# Tuning a minibinder against a Salinisphaera poly polymerase protein

The target was a protein from Salinisphaera annotated as a poly polymerase, and the sequence used may represent just one of its domains. The site was a largely helical surface where hydrophobic side chains lay among several arginines. Nothing here was measured in a lab: all structures and outcomes are model predictions.

Target sequence: MSAPSLLIKDHMREVMVTFRPDTDVLRAVHLLLENGVSGAPVTDRLGNIVGFLSEKDVMGIALEAGYYADTAGTIDRLMSKKIVTVDAEDSIVQAARIFRDSSMKTLPVMLNGRLAGMLTRRDVLRAFERQR

Starting binder, 87 residues: MSMLEKMADWVVGELKDKAKEAKQLQKEHKGNPKVVKKFKKLEKIFIKLRKELLKILANGITLKQFRKFMKKVMKQLDKLQKVIDDN

Here is the predicted structure of the unmutated complex.
């Protein structure tokens, strides 16, 4: 009975932003800021997740080599290709463990191989607060 | 380790990370002493909350204790976010 309250799908958020690998870097920065998200999944034409772009990934534009390559480039070169996801039908405790083992602030949530939502550390904390 | 203990243990780690975040934000706002003071107060609060949760865990945590404690945690997270948003 209490197991559904620990299902990731019961606590996940709607996907607000996705990118393609060929999305312009400055557009991606704008969209992350405009939508108030710290990162977003990158999908291919078929909807497969092929990467993840975070605020951390784009900070290098200003700090490292933002004078020439970054202003003309796409996010494919900046995005993380080591993609960590969780399944919507798994336990929120499993998501908590993944967050512990990583620096990620948000995780893509998958259902039947498709992107179904996003989960944040705050979502996990709120889920823990609401346990009955 | 029980599920409740696993959840609480995870929160112990999150409180440590939030104290670190609050400390880093002090460095990022060095030019504004009022803002630095706010983040320093929050850093101390997260350290205190972490120590409190560790004591609760050591004495056998109940769900009721955990829920009550988590309400305090969520309040302080809201305060941290507000200081971030305002500056």
């Amino acid at each position: 009975m209490s197991a559904p309250s620990l299902l990731i799908k019961d606590h996940m958020r709607e996907v607000m932003v996705t990118f393609r690998p060929d999305t312009d870097v400055l557009r991606a920065v704008h969209l992350l800021l405009e939508n108030g998200v710290s990162g977003a999944p990158v999908t291919d034409r078929l909807g497969n997740i092929v990467g993840f772009l975070s605020e951390k990934d784009v900070m290098g534009i200003a700090l490292e080599a933002g004078y020439y390559a970054d202003t003309a480039g796409t996010i494919d070169r900046l995005m993380s290709k080591k993609i960590v996801t969780v399944d919507a039908e798994d336990s929120i405790v499993q998501a908590a463990r993944i967050f512990r083992d990583s620096s990620m602030k948000t995780l893509p949530v998958m259902l039947n191989g498709r992107l179904a939502g996003m989960l944040t550390r705050r979502d996990v904390l709120r889920a823990f607060e609401r346990q009955r | 380790m029980s599920m409740l203990e696993k959840m609480a243990d995870w929160v112990v780690g999150e409180l440590k990370d939030k104290a670190k975040e609050a400390k880093q934000l002090q460095k990022e706002h060095k030019g504004n002493p009022k803002v630095v003071k706010k983040f320093k107060k929050l850093e101390k609060i997260f350290i205190k909350l972490r120590k409190e949760l560790l004591k609760i865990l050591a004495n056998g945590i109940t769900l009721k204790q955990f829920r009550k404690f988590m309400k305090k945690v969520m309040k302080q997270l809201d305060k941290l976010q507000k200081v971030i948003d305002d500056n």

The binder met the site with two helices. From helix 1, M7, W10 and V11 gathered around target F128, while E14 formed a salt bridge with target R121. From helix 3, F66 also touched F128, M70 and M74 lay against target L125 and E129, and D78 paired with target R122. Each trial applied one or more substitutions to the current lead, the best design up to that point.

## Trial 1: M3E

M3E was predicted to be helpful and became the current lead. Near the start of binder helix 1, the methionine had rested against target L6, whereas the glutamate only grazed target V93. Elsewhere, binder M7 picked up V93 and binder M70 picked up target F128. The gain may have come from this slight resettling, or from placing an acid near a positively charged surface.

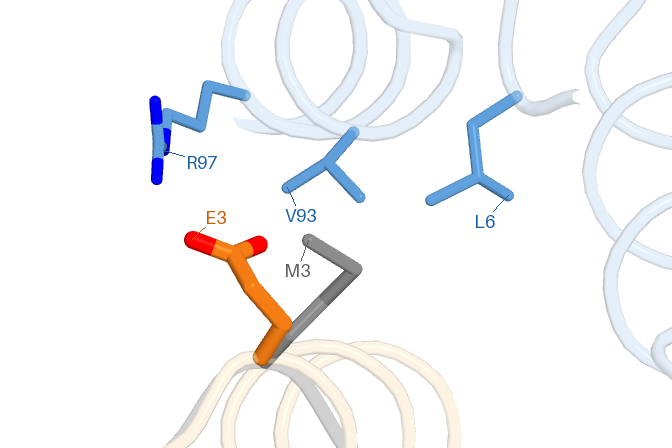
M3E near target L6, V93 and R97, with the old side chain in gray, the new one in orange and target residues in blue. These views use one predicted model apiece and draw its polar contacts as dashes; only those that persist from model to model count as bonds in the text.

## Trial 2: E14S + M70I + D78E

E14S + M70I + D78E was expected to hurt badly. The variant had no reliable pose, and the substitutions were dropped. In the lead, binder E14 and D78 had formed salt bridges with target R121 and R122, and M70 had covered target L125, F128 and E129. Serine removes a charge, isoleucine adds a branch near the backbone and glutamate lengthens an acid, but the blame could not be assigned to any one of them.

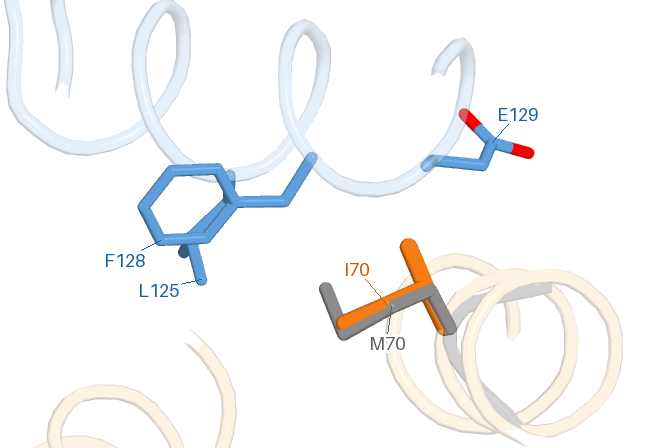
M70I beside target L125, F128 and E129, with the variant laid onto the earlier design's pose.

## Trial 3: W10L

The calculation strongly disfavored W10L. The binder's tryptophan had touched target A96, R100, V124, L125 and F128 and donated a hydrogen bond to the A96 backbone. With leucine, the binder could no longer be placed with confidence. Leucine is hydrophobic too, but it was probably too small to fill a space suited to a broad, flat ring.

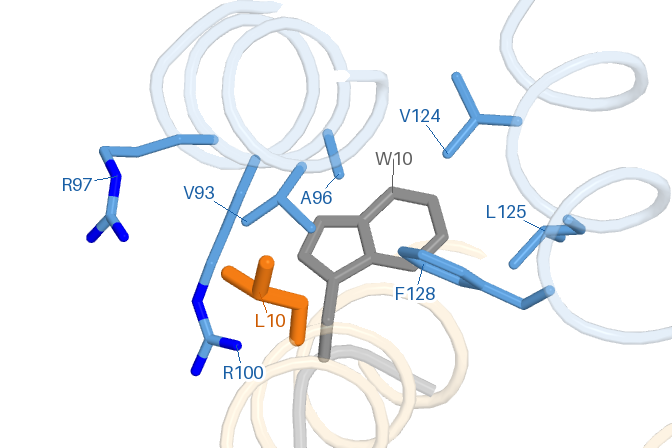
W10L among target A96, R100, V124, L125 and F128.

## Trial 4: M70F

M70F was predicted to be very harmful. Methionine on binder helix 3 had fitted against target L125, F128 and E129, and the phenylalanine variant yielded no dependable pose. A flexible chain can bend around its neighbors, so the rigid ring may simply have had the wrong shape for this gap.

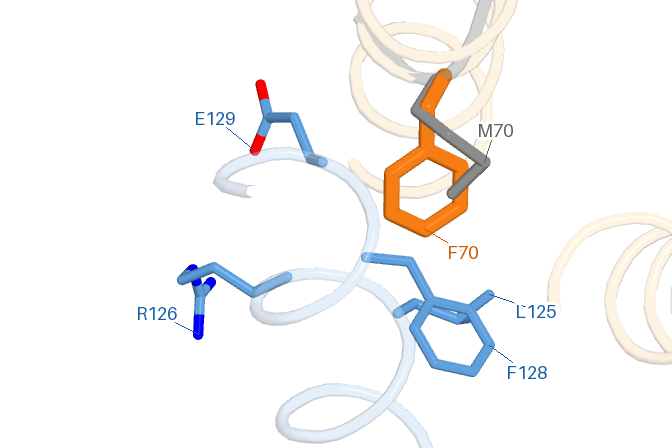
M70F near target L125, F128 and E129, with the variant laid onto the earlier design's pose.

## Trial 5: R67W

The R67W variant was expected to be a weaker binder than the current lead. Like the arginine before it, the tryptophan lay against target Q131 and R132 and hydrogen bonded to the Q131 backbone. Elsewhere, binder D9 gained a salt bridge with target R100, and binder W10 lost a backbone hydrogen bond to that residue. These contacts offered no clear explanation for the decline.

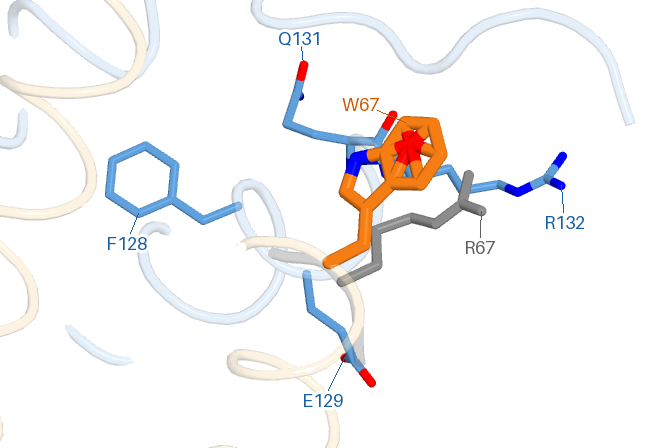
R67W beside target F128, E129, Q131 and R132.

## Trial 6: R67M

R67M was also predicted to be harmful, and it left the pose uncertain. Methionine retains much of arginine's length but lacks the charged, hydrogen-bonding tip. Together with the tryptophan result, this suggested that a hydrophobic side chain was a poor replacement beside target Q131 and R132.

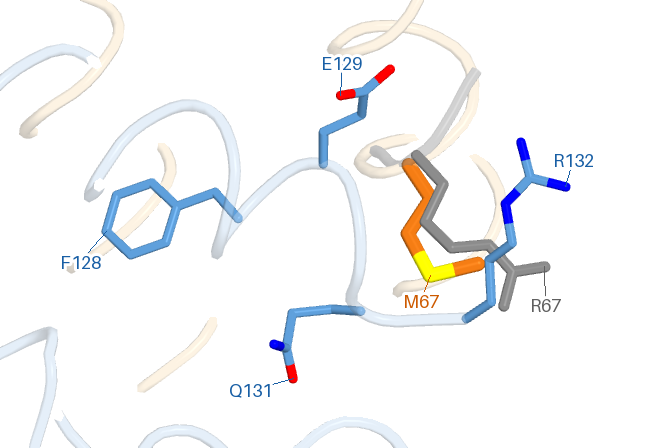
R67M beside target F128, E129, Q131 and R132.

## Trial 7: K6L

K6L was strongly favored by the calculation and joined M3E in the current lead. The lysine on binder helix 1 had placed a positive charge close to target R97. The leucine only brushed R97 and R100, so relief from repulsion seemed a likelier cause than new packing. Binder E3 also settled against target V93 and binder D9 paired with R100, while binder W10 lost its backbone hydrogen bond to R100.

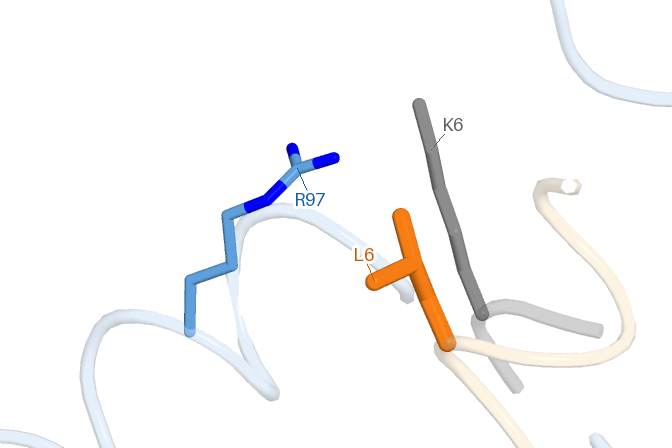
K6L next to target R97.

## Trial 8: R67E

R67E was expected to hurt considerably. The binder's glutamate still touched target Q131 but lost the hydrogen bond to its backbone. Arginine can donate to a backbone carbonyl, whereas a charged glutamate cannot, and the acid may also have been repelled by nearby target E129. Since tryptophan had kept that bond and still fallen short, the positive charge probably mattered as well.

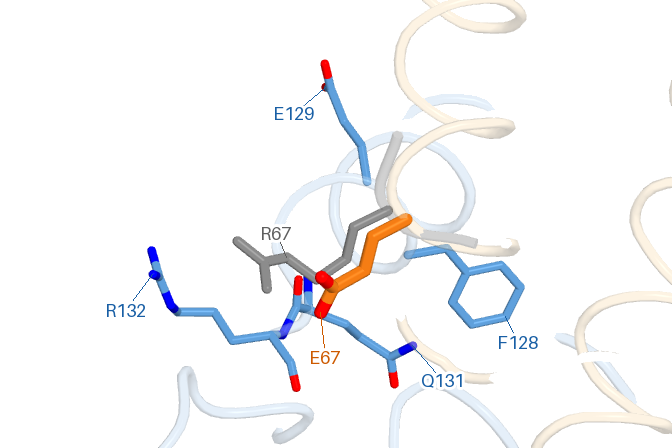
R67E near target F128, E129, Q131 and R132.

## Trial 9: M7L

M7L was predicted to be very harmful. Leucine touched target V93 and F128 just as methionine had, but the surrounding interface loosened. Binder W10 lost its hydrogen bond to the target A96 backbone, binder V11 lost target F128, and binder L63 lost target Q131. The branched side chain may have sat awkwardly enough to displace its neighbors.

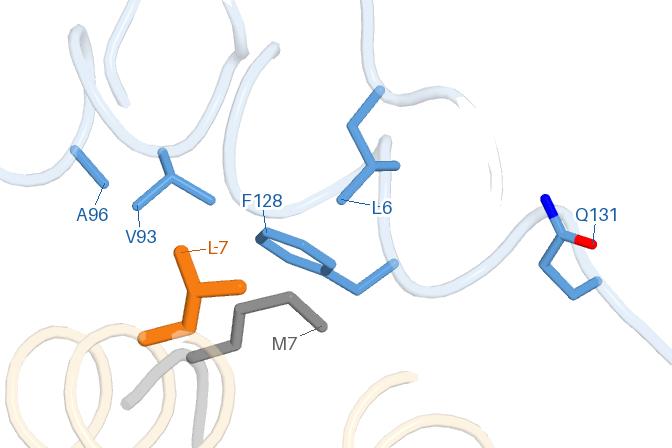
M7L among target L6, V93, A96, F128 and Q131.

## Trial 10: W10D

The W10D variant was expected to be a far weaker binder, and no trustworthy pose emerged. In the current lead, the tryptophan had contacted target A96, F99, R121, V124, L125 and F128. Aspartate would leave much of this mostly hydrophobic pocket empty while bringing a charge into it, a cost that the surrounding arginines apparently could not offset.

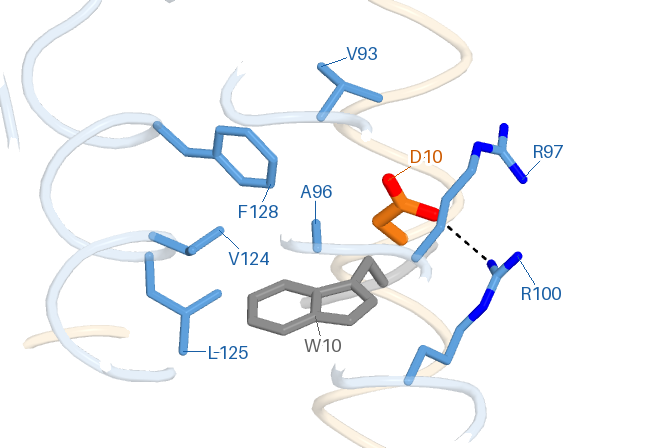
W10D among target A96, R100, V124, L125 and F128.

## Trial 11: E3K + K71F + D78S

E3K + K71F + D78S was heavily disfavored by the calculation and could not be positioned reliably. In the lead, binder E3 had rested on target V93, K71 had just reached target E129, and D78 had paired with target R122. Losing two acids opposite an arginine-rich site was a plausible cause, although none of these substitutions was tested alone.

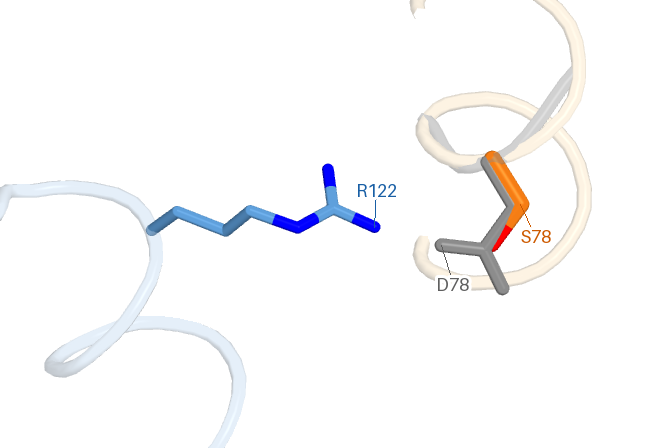
D78S near target R122, with the variant laid onto the earlier design's pose.

## Trial 12: L4G

L4G was expected to hurt, and the leucine stayed. Neither residue at binder position 4 made lasting contact with the target, so the interface did not account for the result. Glycine tends to destabilize helices and may have loosened the start of helix 1.

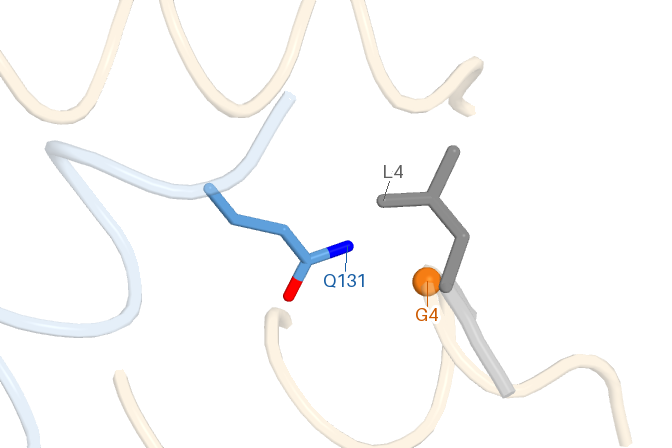
L4G on the binder, shown with target Q131.

## Trial 13: W10F

W10F was predicted to be helpful and was carried forward with M3E and K6L. Phenylalanine kept the contacts with target A96, F99, V124, L125 and F128, and touched R100 in place of R121. Binder E14 now packed against R121. The hydrogen bond to the A96 backbone disappeared, evidently at an affordable cost. Set beside the leucine and aspartate results, this suggested that the pocket chiefly needed an aromatic ring.

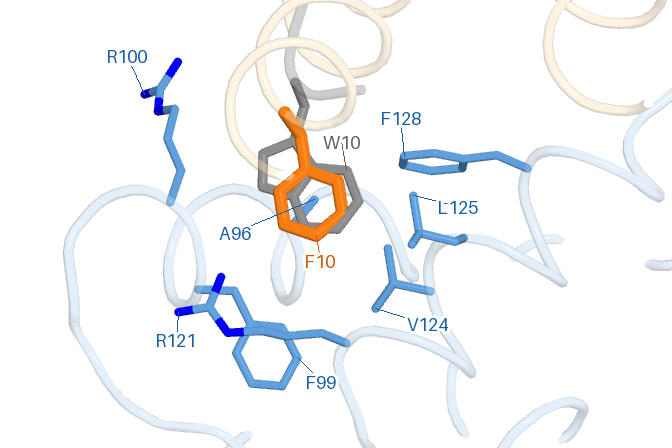
W10F among target A96, F99, R100, R121, V124, L125 and F128.

## Trial 14: M7Q

M7Q was predicted to be harmless but offered no clear gain, so the current lead kept its methionine. Glutamine preserved the packing on target V93 and F128 and added a hydrogen bond to target Q131, while binder K71 gained contact with target E129. Unlike leucine, glutamine shares methionine's long, flexible reach, which hinted that shape mattered more here than hydrophobicity.

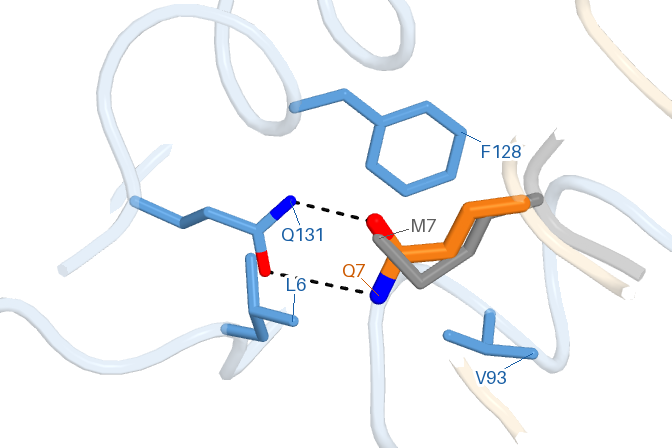
M7Q among target L6, V93, F128 and Q131.

## Trial 15: M70Y

The calculation strongly disfavored M70Y. Tyrosine retained the contacts with target L125, F128 and E129 and added a hydrogen bond to the L125 backbone. Binder L6 also gained packing on target R97, but binder M74, a helical turn beyond the tyrosine, lost target R126 and E129. As with phenylalanine, the ring seemed too bulky and may have propped helix 3 away from the surface.

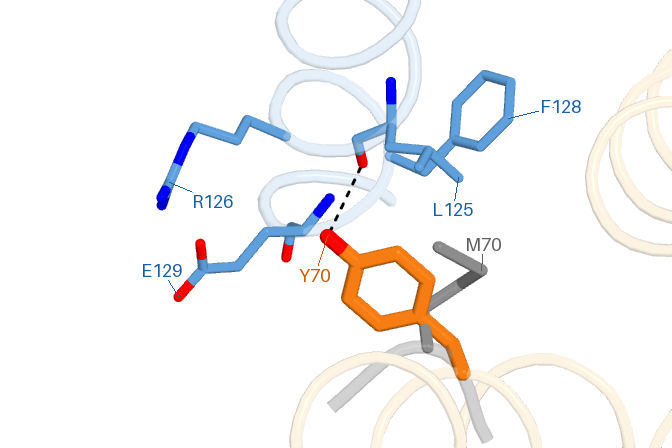
M70Y against target L125, R126, F128 and E129.

## Trial 16: E14K

The E14K variant was expected to be a weaker binder. The glutamate had packed against target R121 and L125 and formed a salt bridge with R121. With lysine, the binder adopted a different pose, in which K14 touched target V25 and L26 and hydrogen bonded to target T71 and the A72 backbone. Turning an attraction into a repulsion probably made the original arrangement less favorable.

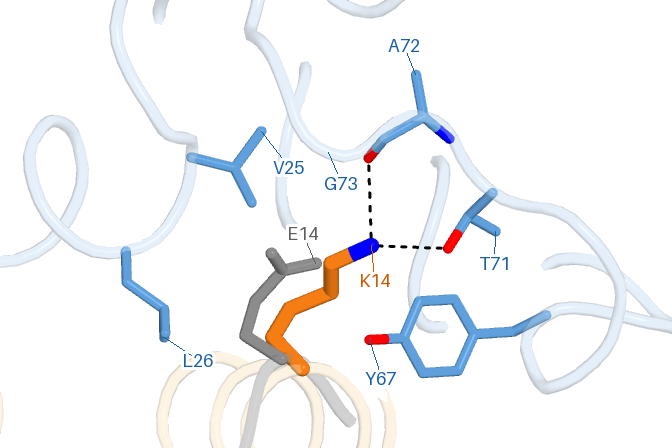
E14K near target V25, L26, T71 and A72, with the old binder laid onto the new pose.

## Trial 17: L6F + M7Q + V11T

L6F + M7Q + V11T was favored by the calculation and became the current lead. Where binder L6 had only skimmed the surface, F6 lay against target V93, A96, R97 and R100. Binder Q7 kept target F128, gave up V93 and hydrogen bonded to Q131, while T11 touched target L125 instead of F128. Binder K71 gained packing on target E129, and binder D9 lost its salt bridge with R100.

The fuller coverage at position 6 was an appealing explanation, particularly as M7Q alone had been neutral. Its contribution could not be separated, however, from that of V11T or of the combination.

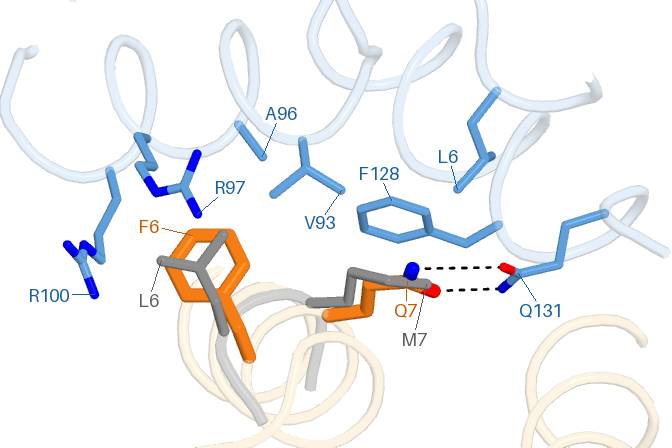
M7Q and L6F near target V93, A96, R97, R100, F128 and Q131.

## The final design

The best design overall came from trial 17 and differed from the start by M3E + K6F + M7Q + W10F + V11T, all in helix 1. It was expected to be a much stronger binder than the starting design, and its interface was predicted with confidence.

Final binder: MSELEFQADFTVGELKDKAKEAKQLQKEHKGNPKVVKKFKKLEKIFIKLRKELLKILANGITLKQFRKFMKKVMKQLDKLQKVIDDN

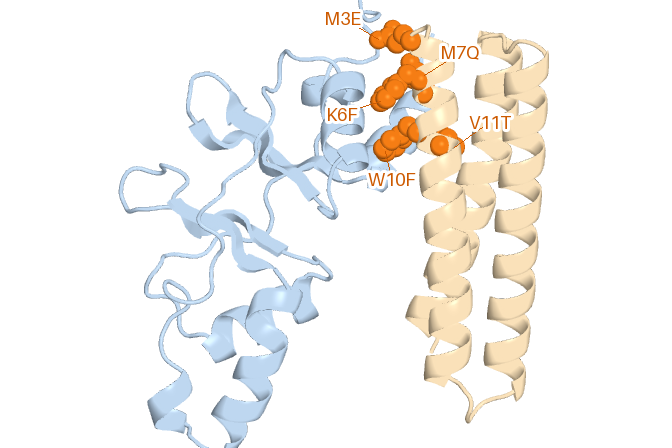
The whole final complex, with the target in pale blue, the binder in pale orange and side chains that differ from the start as orange spheres.

## What this target wants from a binder

The predictions favored an aromatic anchor at binder position 10, in the pocket lined by target A96, F99, V124, L125 and F128. Phenylalanine did best, ahead of tryptophan, while leucine and aspartate fared very poorly. Around that anchor, they favored an uncharged hydrophobic residue over lysine at position 6, opposite target R97, and a flexible methionine or glutamine over leucine at position 7.

On helix 3, the calculation preferred methionine to aromatic rings at position 70, and arginine to every alternative tried at position 67, where it could reach the target backbone around Q131. Binder F66 and M74 supplied further packing but were never varied.

Acids were favored at binder position 3 and at position 14, where glutamate paired with target R121. Binder D78 paired with target R122 and R126 in the final model, though its value was never tested separately. The changes to avoid, by these predictions, were positive charges facing target R97 or R121, a small residue in the central pocket, a ring at position 70 and glycine near the start of helix 1.